# Substitutions in an antibody Fv against a phosphopantetheine-binding protein

The target, a phosphopantetheine-binding protein from Actinomycetes: MTNGAVQGVSAIPGERELRLLLAAPLELAEPAELDADANLVLLGLSSLEIMRMVGRWNKAGIPADFEALIEVPTLRAWVTYFAGLETSR

The starting antibody Fv: VH: QVQLVQSGAEVKKPGSSVKVSCKASGGTFSDTYVSWVRQAPGQGLEYLGYIIFELSLPNYNEKFKGRVTITADKSTSTAYMELSSLRSEDTAVYYCARPGSVSEGGGPGSWVWGQGTMVTVSS VL: DVVMTQSPLSLPVTLGQPASISCRSSQSLLDSNANLYLNWFQQRPGQSPRRLIYKASNRVSGVPDRFSGSGSGTDFTLKISRVEAEDVGVYYCMQRFDDTRTFGQGTKLEIK

Computed backbone of the complex, before any changes:
Amino acid sequence: MTNGAVQGVSAIPGERELRLLLAAPLELAEPAELDADANLVLLGLSSLEIMRMVGRWNKAGIPADFEALIEVPTLRAWVTYFAGLETSR
Amino acid sequence: QVQLVQSGAEVKKPGSSVKVSCKASGGTFSDTYVSWVRQAPGQGLEYLGYIIFELSLPNYNEKFKGRVTITADKSTSTAYMELSSLRSEDTAVYYCARPGSVSEGGGPGSWVWGQGTMVTVSS
Amino acid sequence: DVVMTQSPLSLPVTLGQPASISCRSSQSLLDSNANLYLNWFQQRPGQSPRRLIYKASNRVSGVPDRFSGSGSGTDFTLKISRVEAEDVGVYYCMQRFDDTRTFGQGTKLEIK
């Protein structure tokens, strides 16, 4: 077993990747400028779009949970959430 | 100041494929997404899909799913749209577009469009 | 797919007079957070389209204030308070409630 490397599992999304994924659903010209504490749902991120994102992550072997993501729908909360998944894999 | 430069006009036979390019000049696609829209002569606009450029992650209009492929080449700042199994009703001007940047004089909701690429499908 | 229906399809207007274009969607474009997923585009003769209005009522920077958008749910309106010669062209509504994004048929505005 190699130290620090997770074998056979897709990479957990970090903050930069999450910002890029939000660009089209939120029609962001500058996703780097998205306020990490803004409520994504109030900005226009629909439940359907979140379910699609979760579906893609699950198919890639990342066990994202829809209910966890909508509980605190902010970029900061999502970054923390995914970081916690990395330690449990 | 950013410009989207598209490839030139093409004449294609039914059943073939076309691949249209869209290159960012004076700017980049790396932090944004690129949309593809077409317009048949004398007709309205039709959305094909988009790609999140840096991630090479496309999303397609259901009507075109299975025939359209949207890709990105980060090394050349170029997006591509390929349409297969061409029919005469695919004759159209094909446009790429991206959101306008505040730093480039754009405001919320603004878009930068390519000049369009005429694709003619005829036997 | 969400179907977008515009009326009228042809709109002759006297210069300096108001114009109104209607757009109806086959399903509501209003989400539970009051977001409206409706854009308006203008295409002048021989030019690429440009976006005029996003989220039903917000003007894009640089769009004259004679253009305004209104409506909610399934019924939306684009108004031009005083039509100018440069307003000639085709106007499209577009929904983005789902990722398939669809345009209306277009309304051709002409000076009569």
């Amino acid at each position: 077993m190699t130290n620090g490397a997770v074998q056979g599992v897709s990479a957990i999304p970090g903050e930069r990747e999450l910002r890029l994924l939000l660009a089209a659903p939120l029609e962001l010209a500058e996703p780097a400028e998205l306020d990490a504490d803004a409520n994504l749902v109030l900005l226009g991120l629909s439940s359907l779009e979140i379910m699609r994102m979760v579906g893609r992550w699950n198919k890639a072997g990342i066990p994202a949970d829809f209910e966890a993501l909508i509980e605190v729908p902010t970029l900061r909360a999502w970054v923390t959430y995914f970081a916690g998944l990395e330690t449990s894999r | 100041q950013v410009q989207l430069v598209q490839s030139g006009a093409e004449v294609k036979k039914p059943g073939s494929s076309v691949k249209v390019s869209c290159k960012a000049s004076g700017g980049t696609f790396s932090d944004t997404y690129v949309s593809w829209v077409r317009q048949a002569p004398g007709q309205g606009l039709e959305y094909l899909g988009y790609i999140i450029f840096e991630l090479s992650l496309p999303n397609y209009n259901e009507k075109f799913k299975g025939r359209v492929t949207i890709t990105a080449d980060k090394s050349t700042s170029t997006a591509y749209m390929e349409l297969s199994s061409l029919r005469s009703e695919d004759t159209a001007v094909y446009y790429c577009a991206r959101p306008g940047s505040v730093s480039e004089g754009g405001g919320p909701g603004s878009w930068v469009w390519g000049q369009g690429t005429m694709v003619t499908v005829s036997s | 797919d969400v179907v977008m229906t515009q009326s009228p399809l042809s709109l002759p207007v006297t210069l300096g007079q108001p114009a109104s274009i209607s757009c109806r969607s086959s399903q509501s474009l209003l989400d539970s957070n009051a977001n409206l997923y409706l854009n308006w585009f203008q295409q002048r003769p021989g030019q690429s389209p440009r976006r005029l209005i996003y989220k039903a009522s917000n003007r894009v920077s640089g769009v004259p204030d004679r253009f305004s958008g209104s409506g909610s749910g399934t019924d939306f309106t684009l108004k031009i308070s005083r039509v100018e010669a440069e307003d000639v062209g085709v106007y499209y509504c577009m929904q983005r409630f789902d990722d398939t994004r669809t345009f209306g048929q277009g309304t051709k505005l002409e000076i009569k």

Binder residues carry H: or L: for the heavy or light chain, numbered sequentially along each. Unprefixed residues belong to the target. All structures and binding outcomes were computed, not measured.

The site centered on a nonpolar helical patch (Leu20, Leu21, Ala23, Ala24) and the acidic loop residue Glu27. The heavy chain covered the patch and reached Arg16, while the light chain met Glu27 and the stretch from Val41 to Glu49.

## Variant 1: H:Gly100 to Leu, L:Tyr37 to Phe, L:Asp99 to Ser

H:Gly100 grazed Ala29, L:Tyr37 hydrogen-bonded to the Gly44 backbone, and L:Asp99 sat near the like-charged Glu49. Predicted binding improved, and all three substitutions were kept.

L:Ser99 hydrogen-bonded to Glu49 and Arg52, L:Phe37 still lay against Gly44, and H:Leu100 remained peripheral. Relief of charge repulsion probably helped, although it was not tested alone.

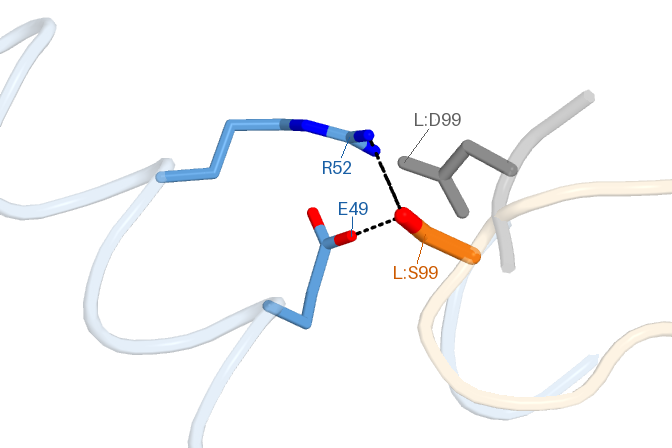
L:Asp99 to Ser beside Glu49 and Arg52, with the old side chain gray, the new one orange and target residues blue. Each close-up shows one of several predicted models, with close polar atoms joined by dashes; the description keeps to bonds found in a majority of the models.

## Variant 2: H:Tyr33 to Trp, L:Phe37 to Trp

H:Tyr33 rested on Ala23 and Ala24, and L:Phe37 on Gly44. The variant ranked lower than the best design so far.

H:Trp33 additionally reached Glu27 and Leu28, while L:Trp37 stayed on Gly44. These contacts did not explain the decline, though the larger rings may have fitted poorly.

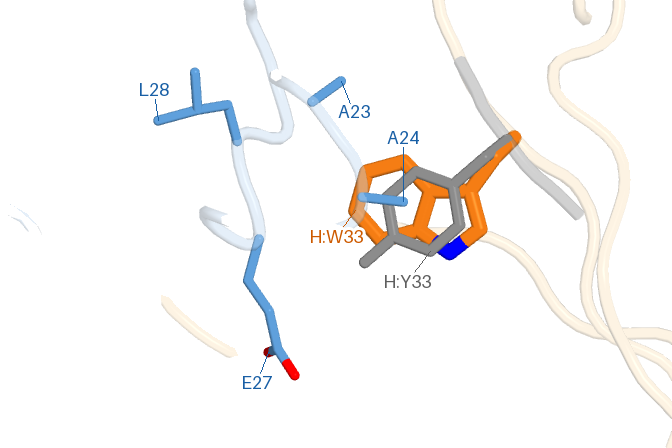
H:Tyr33 to Trp beside Ala23, Ala24, Glu27 and Leu28.

## Variant 3: H:Tyr50 to Trp, L:Asn33 to Ser

H:Tyr50 contacted Ala24, and L:Asn33 lay against Val41 and Leu42. Predicted binding was essentially unchanged, and neither substitution was kept.

H:Trp50 still covered Ala24 and L:Ser33 retained only Val41, suggesting some tolerance for size at both positions.

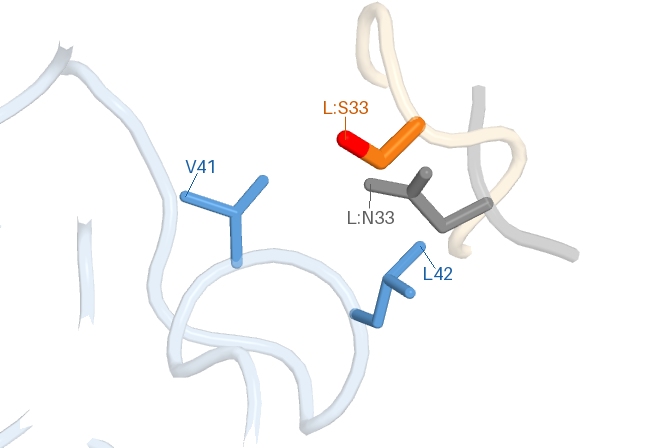
L:Asn33 to Ser near Val41 and Leu42.

## Variant 4: L:Arg96 to Asn, L:Asp98 to Leu

L:Arg96 formed a salt bridge with Glu27 and a hydrogen bond to the Pro25 backbone, while L:Asp98 skimmed Leu48 and Arg52. This pair was expected to enhance affinity and was carried forward.

L:Asn96 hydrogen-bonded to Glu27, and L:Arg101 took over the salt bridge. L:Leu98 made only marginal contact. A smaller, neutral residue may have eased crowding among the arginines around Glu27.

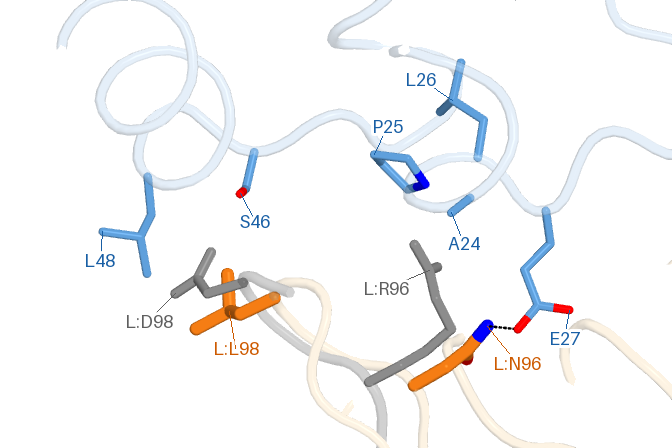
L:Arg96 to Asn and L:Asp98 to Leu, with Pro25, Glu27, Ser46 and Leu48.

## Variant 5: H:Ser101 to Gly, L:Asn35 to His

H:Ser101 leaned on Glu30, and L:Asn35 hydrogen-bonded to the Leu42 backbone. The result was expected to be a weaker binder.

L:His35 preserved that bond and added packing, but H:Gly101 hardly reached Glu30. Lost contact or a more flexible loop may have outweighed the gains.

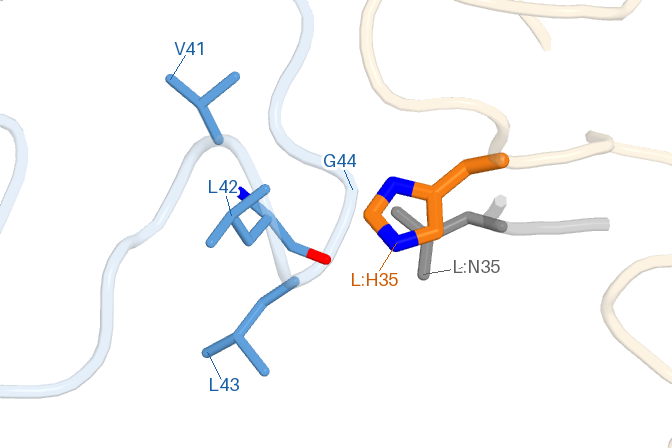
L:Asn35 to His along Val41, Leu42, Leu43 and Gly44.

## Variant 6: H:Tyr33 to Val, H:Gly107 to Val, L:Leu98 to Glu

H:Tyr33 covered Ala23 and Ala24. H:Gly107 brushed Ala29, as L:Leu98 did Ser46, Leu48 and Arg52. Predicted binding was greatly reduced.

H:Val33 kept only Ala24, H:Val107 had no lasting contact, and L:Glu98 met Leu48. Losing the aromatic ring was a plausible cause, though the other substitutions may have contributed.

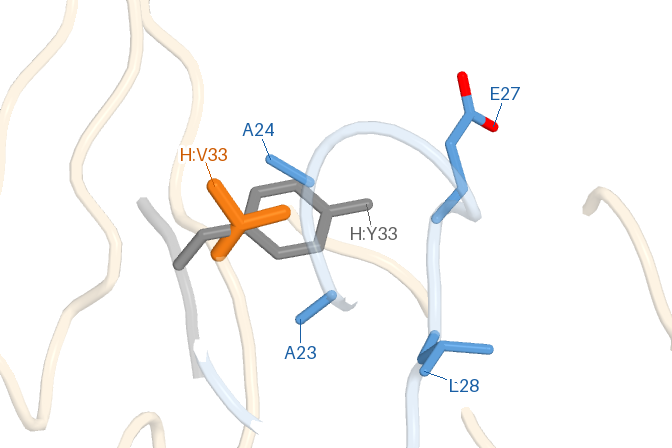
H:Tyr33 to Val beside Ala23, Ala24, Glu27 and Leu28.

## Variant 7: L:Asn35 to Gly, L:Leu98 to Trp

L:Asn35 bonded to the Leu42 backbone, and L:Leu98 lay loosely by Ser46, Leu48 and Arg52. The variant ranked about level and was not adopted.

The binder shifted, with L:Trp98 settling on Leu48 and L:Gly35 disengaged. New contacts from H:Asp31 and H:Thr32 may have offset losses in the light chain.

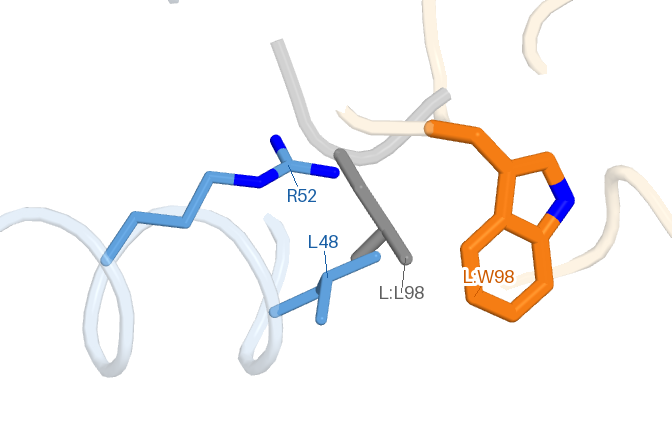
L:Leu98 to Trp near Leu48 and Arg52, with the old binder overlaid on the new pose.

## Variant 8: H:Tyr33 to Arg, L:Asp31 to Leu, L:Asn96 to Gln

H:Tyr33 sat on Ala23 and Ala24, L:Asp31 grazed Val41 and Gly44, and L:Asn96 bonded to Glu27. This combination ranked far lower.

The binder could not be placed reliably, so no contacts could be interpreted. A charged side chain over the nonpolar alanines was one possible cause.

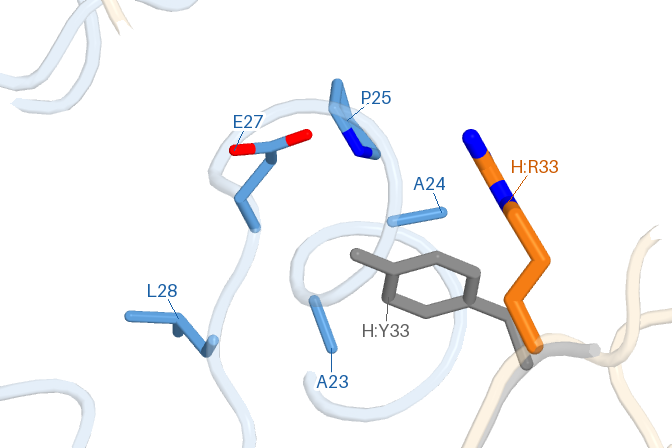
H:Tyr33 to Arg, with Ala23, Ala24, Pro25, Glu27 and Leu28.

## Variant 9: L:Asn96 to Arg, L:Ser99 to Ala

L:Asn96 hydrogen-bonded to Glu27, and L:Ser99 to Glu49. The substitutions were expected to reduce affinity.

L:Arg96 recovered its links to Glu27 and Pro25, whereas L:Ala99 lacked the hydroxyl for Glu49. Either the missing bond or renewed arginine crowding could have been responsible.

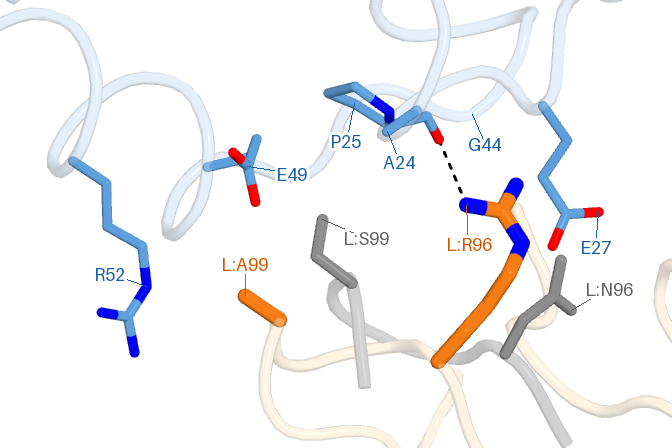
L:Asn96 to Arg and L:Ser99 to Ala, with Pro25, Glu27, Glu49 and Arg52.

## Variant 10: H:Ile52 to Val, L:Leu98 to Asp

H:Ile52 contacted Leu20 and Leu21, while L:Leu98 only skirted Ser46, Leu48 and Arg52. Predicted binding stayed about the same, and the pair was set aside.

H:Val52 held Leu20 alone, and L:Asp98 made no persistent contact. Restoring this aspartate apparently cost little, suggesting that L:Asn96 drove the gain in variant 4.

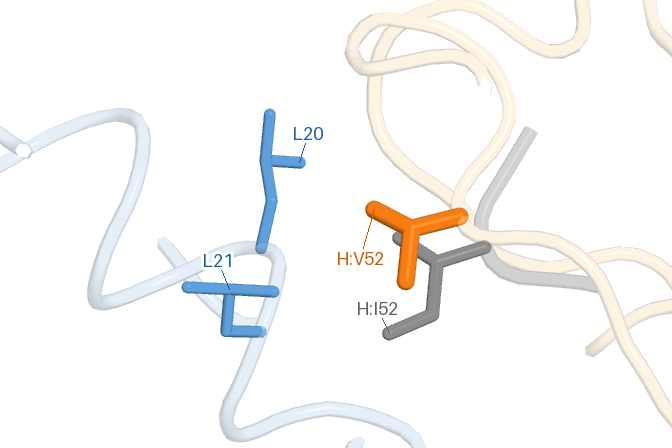
H:Ile52 to Val beside Leu20 and Leu21.

## Variant 11: H:Pro108 to Ser, L:Asn96 to Arg

H:Pro108 lightly touched Ala29, and L:Asn96 bonded to Glu27. The variant ranked lower.

H:Ser108 was out of contact. L:Arg96 again paired with Glu27, and this time L:Arg101 lost its salt bridge. Together with variants 4 and 9, this suggested that asparagine suited the position better, despite the target's negative charge.

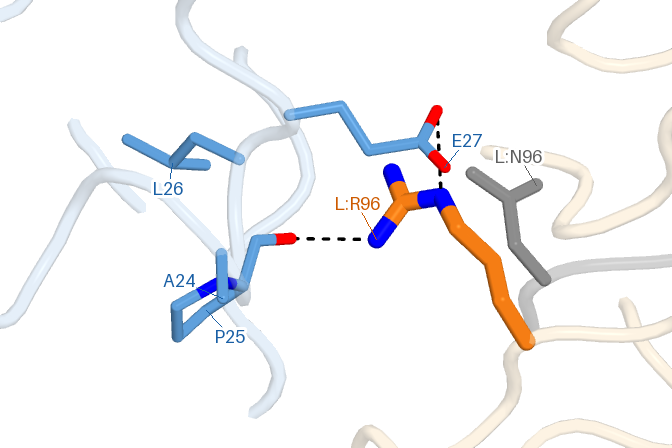
L:Asn96 to Arg near Ala24, Pro25, Leu26 and Glu27.

## Variant 12: H:Ser30 to Thr, H:Asp31 to Leu, L:Ser99 to Thr

The H:Ser30 backbone and the H:Asp31 carboxylate both engaged Arg16, while L:Ser99 bonded to Glu49. Predicted binding was reduced.

H:Thr30 and H:Leu31 made little or no contact, and L:Thr99 leaned on Arg52 instead. Losing polar interactions at both ends of the site was the likely cost.

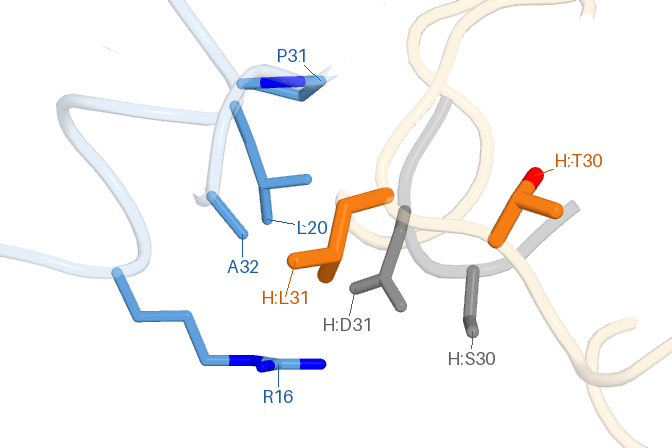
H:Asp31 to Leu and H:Ser30 to Thr, with Arg16, Leu20, Pro31 and Ala32.

## Variant 13: H:Gly109 to Arg, L:Phe97 to Leu

Neither original residue touched the target consistently. The variant was expected to be a stronger binder and became the best design so far.

H:Arg109 lay against Glu27. L:Leu97 contacted Ser46 and Leu48, its backbone hydrogen-bonding to Ser46. Elsewhere, H:Thr32 and H:Asn59 gained hydrogen bonds, while H:Asp31 lost its salt bridge. Recruiting idle positions probably helped, but their contributions could not be separated.

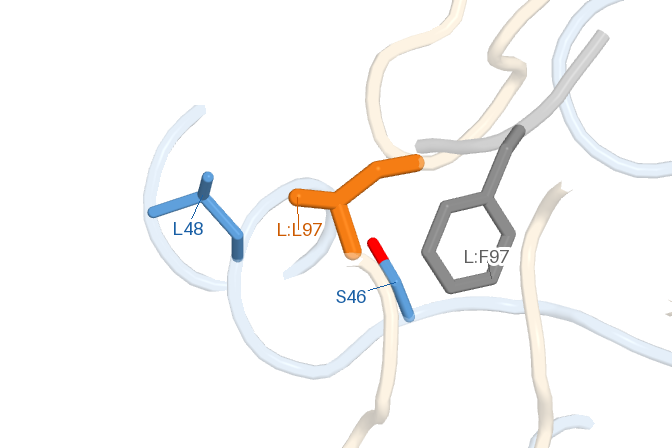
L:Phe97 to Leu beside Ser46 and Leu48.

## Variant 14: H:Ser103 to Tyr, L:Leu98 to Tyr, L:Ser99 to His

H:Ser103 grazed Glu30, L:Leu98 now rested on Leu48 and Arg52, and L:Ser99 touched Pro25 and bonded to Glu49. The combination ranked lower.

H:Tyr103 reached Glu30 and Glu33, but L:Tyr98 kept only Leu48, and L:His99 traded its partners for Arg52. The rings may have disturbed the light-chain loop, since neighboring bonds to Ser46 and Arg52 also disappeared.

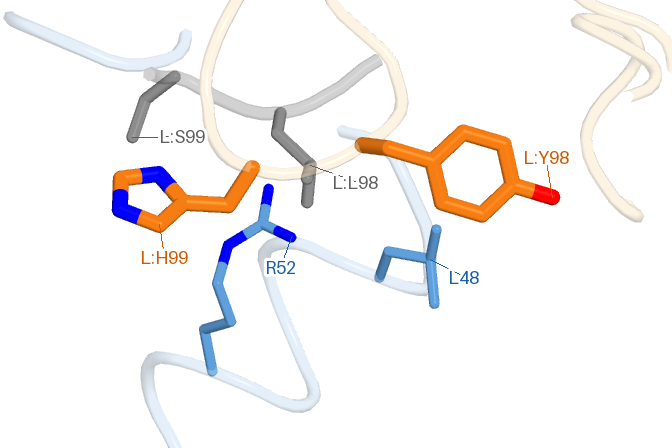
L:Leu98 to Tyr and L:Ser99 to His near Leu48 and Arg52, with the old binder overlaid on the new pose.

## Variant 15: H:Tyr33 to Gly, L:Arg101 to Tyr

H:Tyr33 covered Ala23, Ala24 and Glu27. L:Arg101 bonded to the Ala24 backbone and formed a salt bridge with Glu27. Weaker binding was predicted.

H:Gly33 lost contact, and L:Tyr101 offered only a hydrogen bond to Glu27. Both lost packing and lost charge pairing may have mattered.

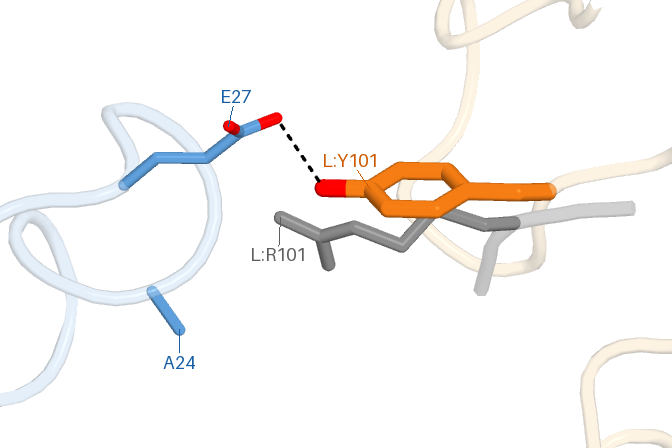
L:Arg101 to Tyr beside Ala24 and Glu27.

## Variant 16: H:Tyr33 to Leu, L:Leu97 to Tyr

H:Tyr33 spanned Ala23, Ala24 and Glu27, while L:Leu97 engaged Ser46 and Leu48. Predicted affinity fell sharply.

H:Leu33 reached only Ala24, and L:Tyr97 kept the packing without the backbone bond to Ser46. Hydrophobicity alone seemed unable to replace the H:Tyr33 ring, although either substitution could have hurt.

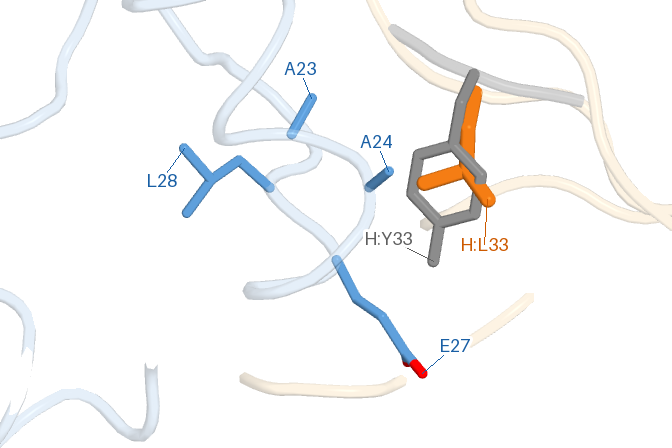
H:Tyr33 to Leu beside Ala23, Ala24, Glu27 and Leu28.

## Variant 17: H:Pro99 to Arg, L:Asn35 to Gln

H:Pro99 lay against Leu28 and Ala29, and L:Asn35 bonded to the Val41 backbone. The pair was expected to reduce affinity.

Both replacements preserved those contacts, and H:Arg99 added a bond to the Glu27 backbone. However, H:Thr32 and H:Trp111 lost contacts, so proline may have maintained a useful loop shape.

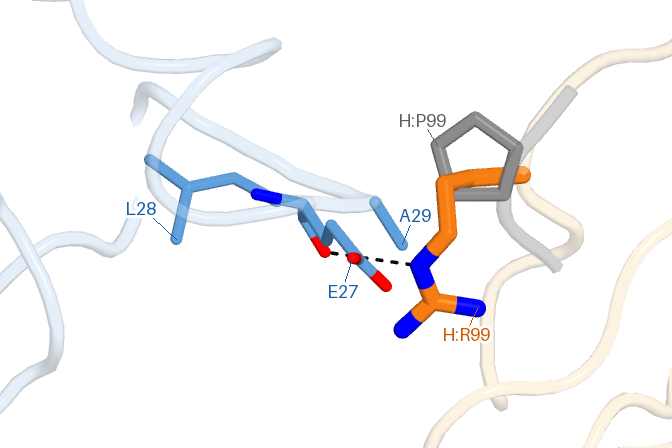
H:Pro99 to Arg near Glu27, Leu28 and Ala29.

## Variant 18: H:Tyr33 to Ser, L:Asn35 to Glu

H:Tyr33 contacted Ala23, Ala24 and Glu27, and L:Asn35 hydrogen-bonded to the Val41 backbone. This variant ranked lower.

H:Ser33 retained only Ala24, and L:Glu35 merely brushed Val41 and Leu42. Serine was probably too small, and a carboxylate cannot donate a hydrogen bond to a backbone carbonyl.

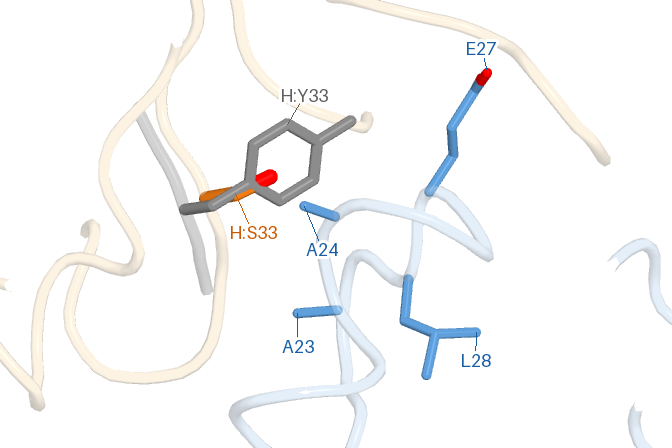
H:Tyr33 to Ser beside Ala23, Ala24, Glu27 and Leu28.

## The final design

Variant 13 was the best overall: VH: QVQLVQSGAEVKKPGSSVKVSCKASGGTFSDTYVSWVRQAPGQGLEYLGYIIFELSLPNYNEKFKGRVTITADKSTSTAYMELSSLRSEDTAVYYCARPLSVSEGGGPRSWVWGQGTMVTVSS VL: DVVMTQSPLSLPVTLGQPASISCRSSQSLLDSNANLFLNWFQQRPGQSPRRLIYKASNRVSGVPDRFSGSGSGTDFTLKISRVEAEDVGVYYCMQNLLSTRTFGQGTKLEIK

It ranked far higher than the start and had a confidently modeled interface. It carried H:Gly100 to Leu, H:Gly109 to Arg, L:Tyr37 to Phe, L:Arg96 to Asn, L:Phe97 to Leu, L:Asp98 to Leu and L:Asp99 to Ser.

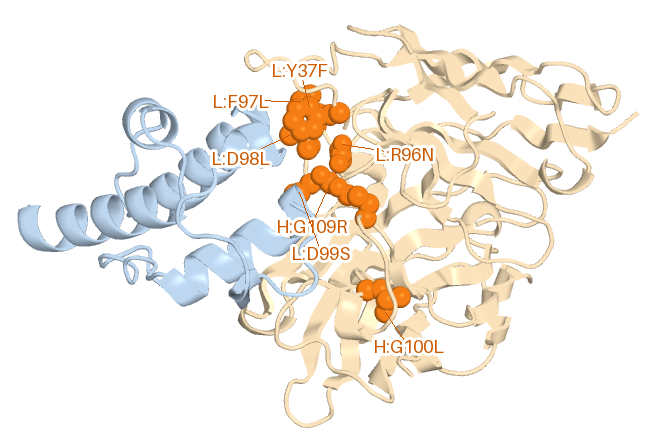
The final complex, with the target pale blue, the binder pale orange and side chains that differ from the start as orange spheres.

## What this target wants from a binder

Substitutions always came in groups, so preferences at single positions are inferences. Over the nonpolar helix, the predictions favored H:Tyr33 on Ala23 and Ala24, with aliphatic H:Ile52 and H:Leu55 on Leu20 and Leu21 and acidic H:Glu54 beside Arg16. Around Glu27, they favored neutral L:Asn96, with salt bridges from L:Arg51 and L:Arg101 and contact from H:Arg109. Farther along, they favored L:Leu97 against Ser46 and Leu48, and the small hydrogen-bond donor L:Ser99 facing Glu49.

The predictions argued against an acid facing Glu49, arginine in place of L:Asn96 or H:Pro99, and replacing L:Ser99 with alanine or bulkier residues. Every variant that replaced H:Tyr33 ranked lower, even when the new side chain touched more of the target.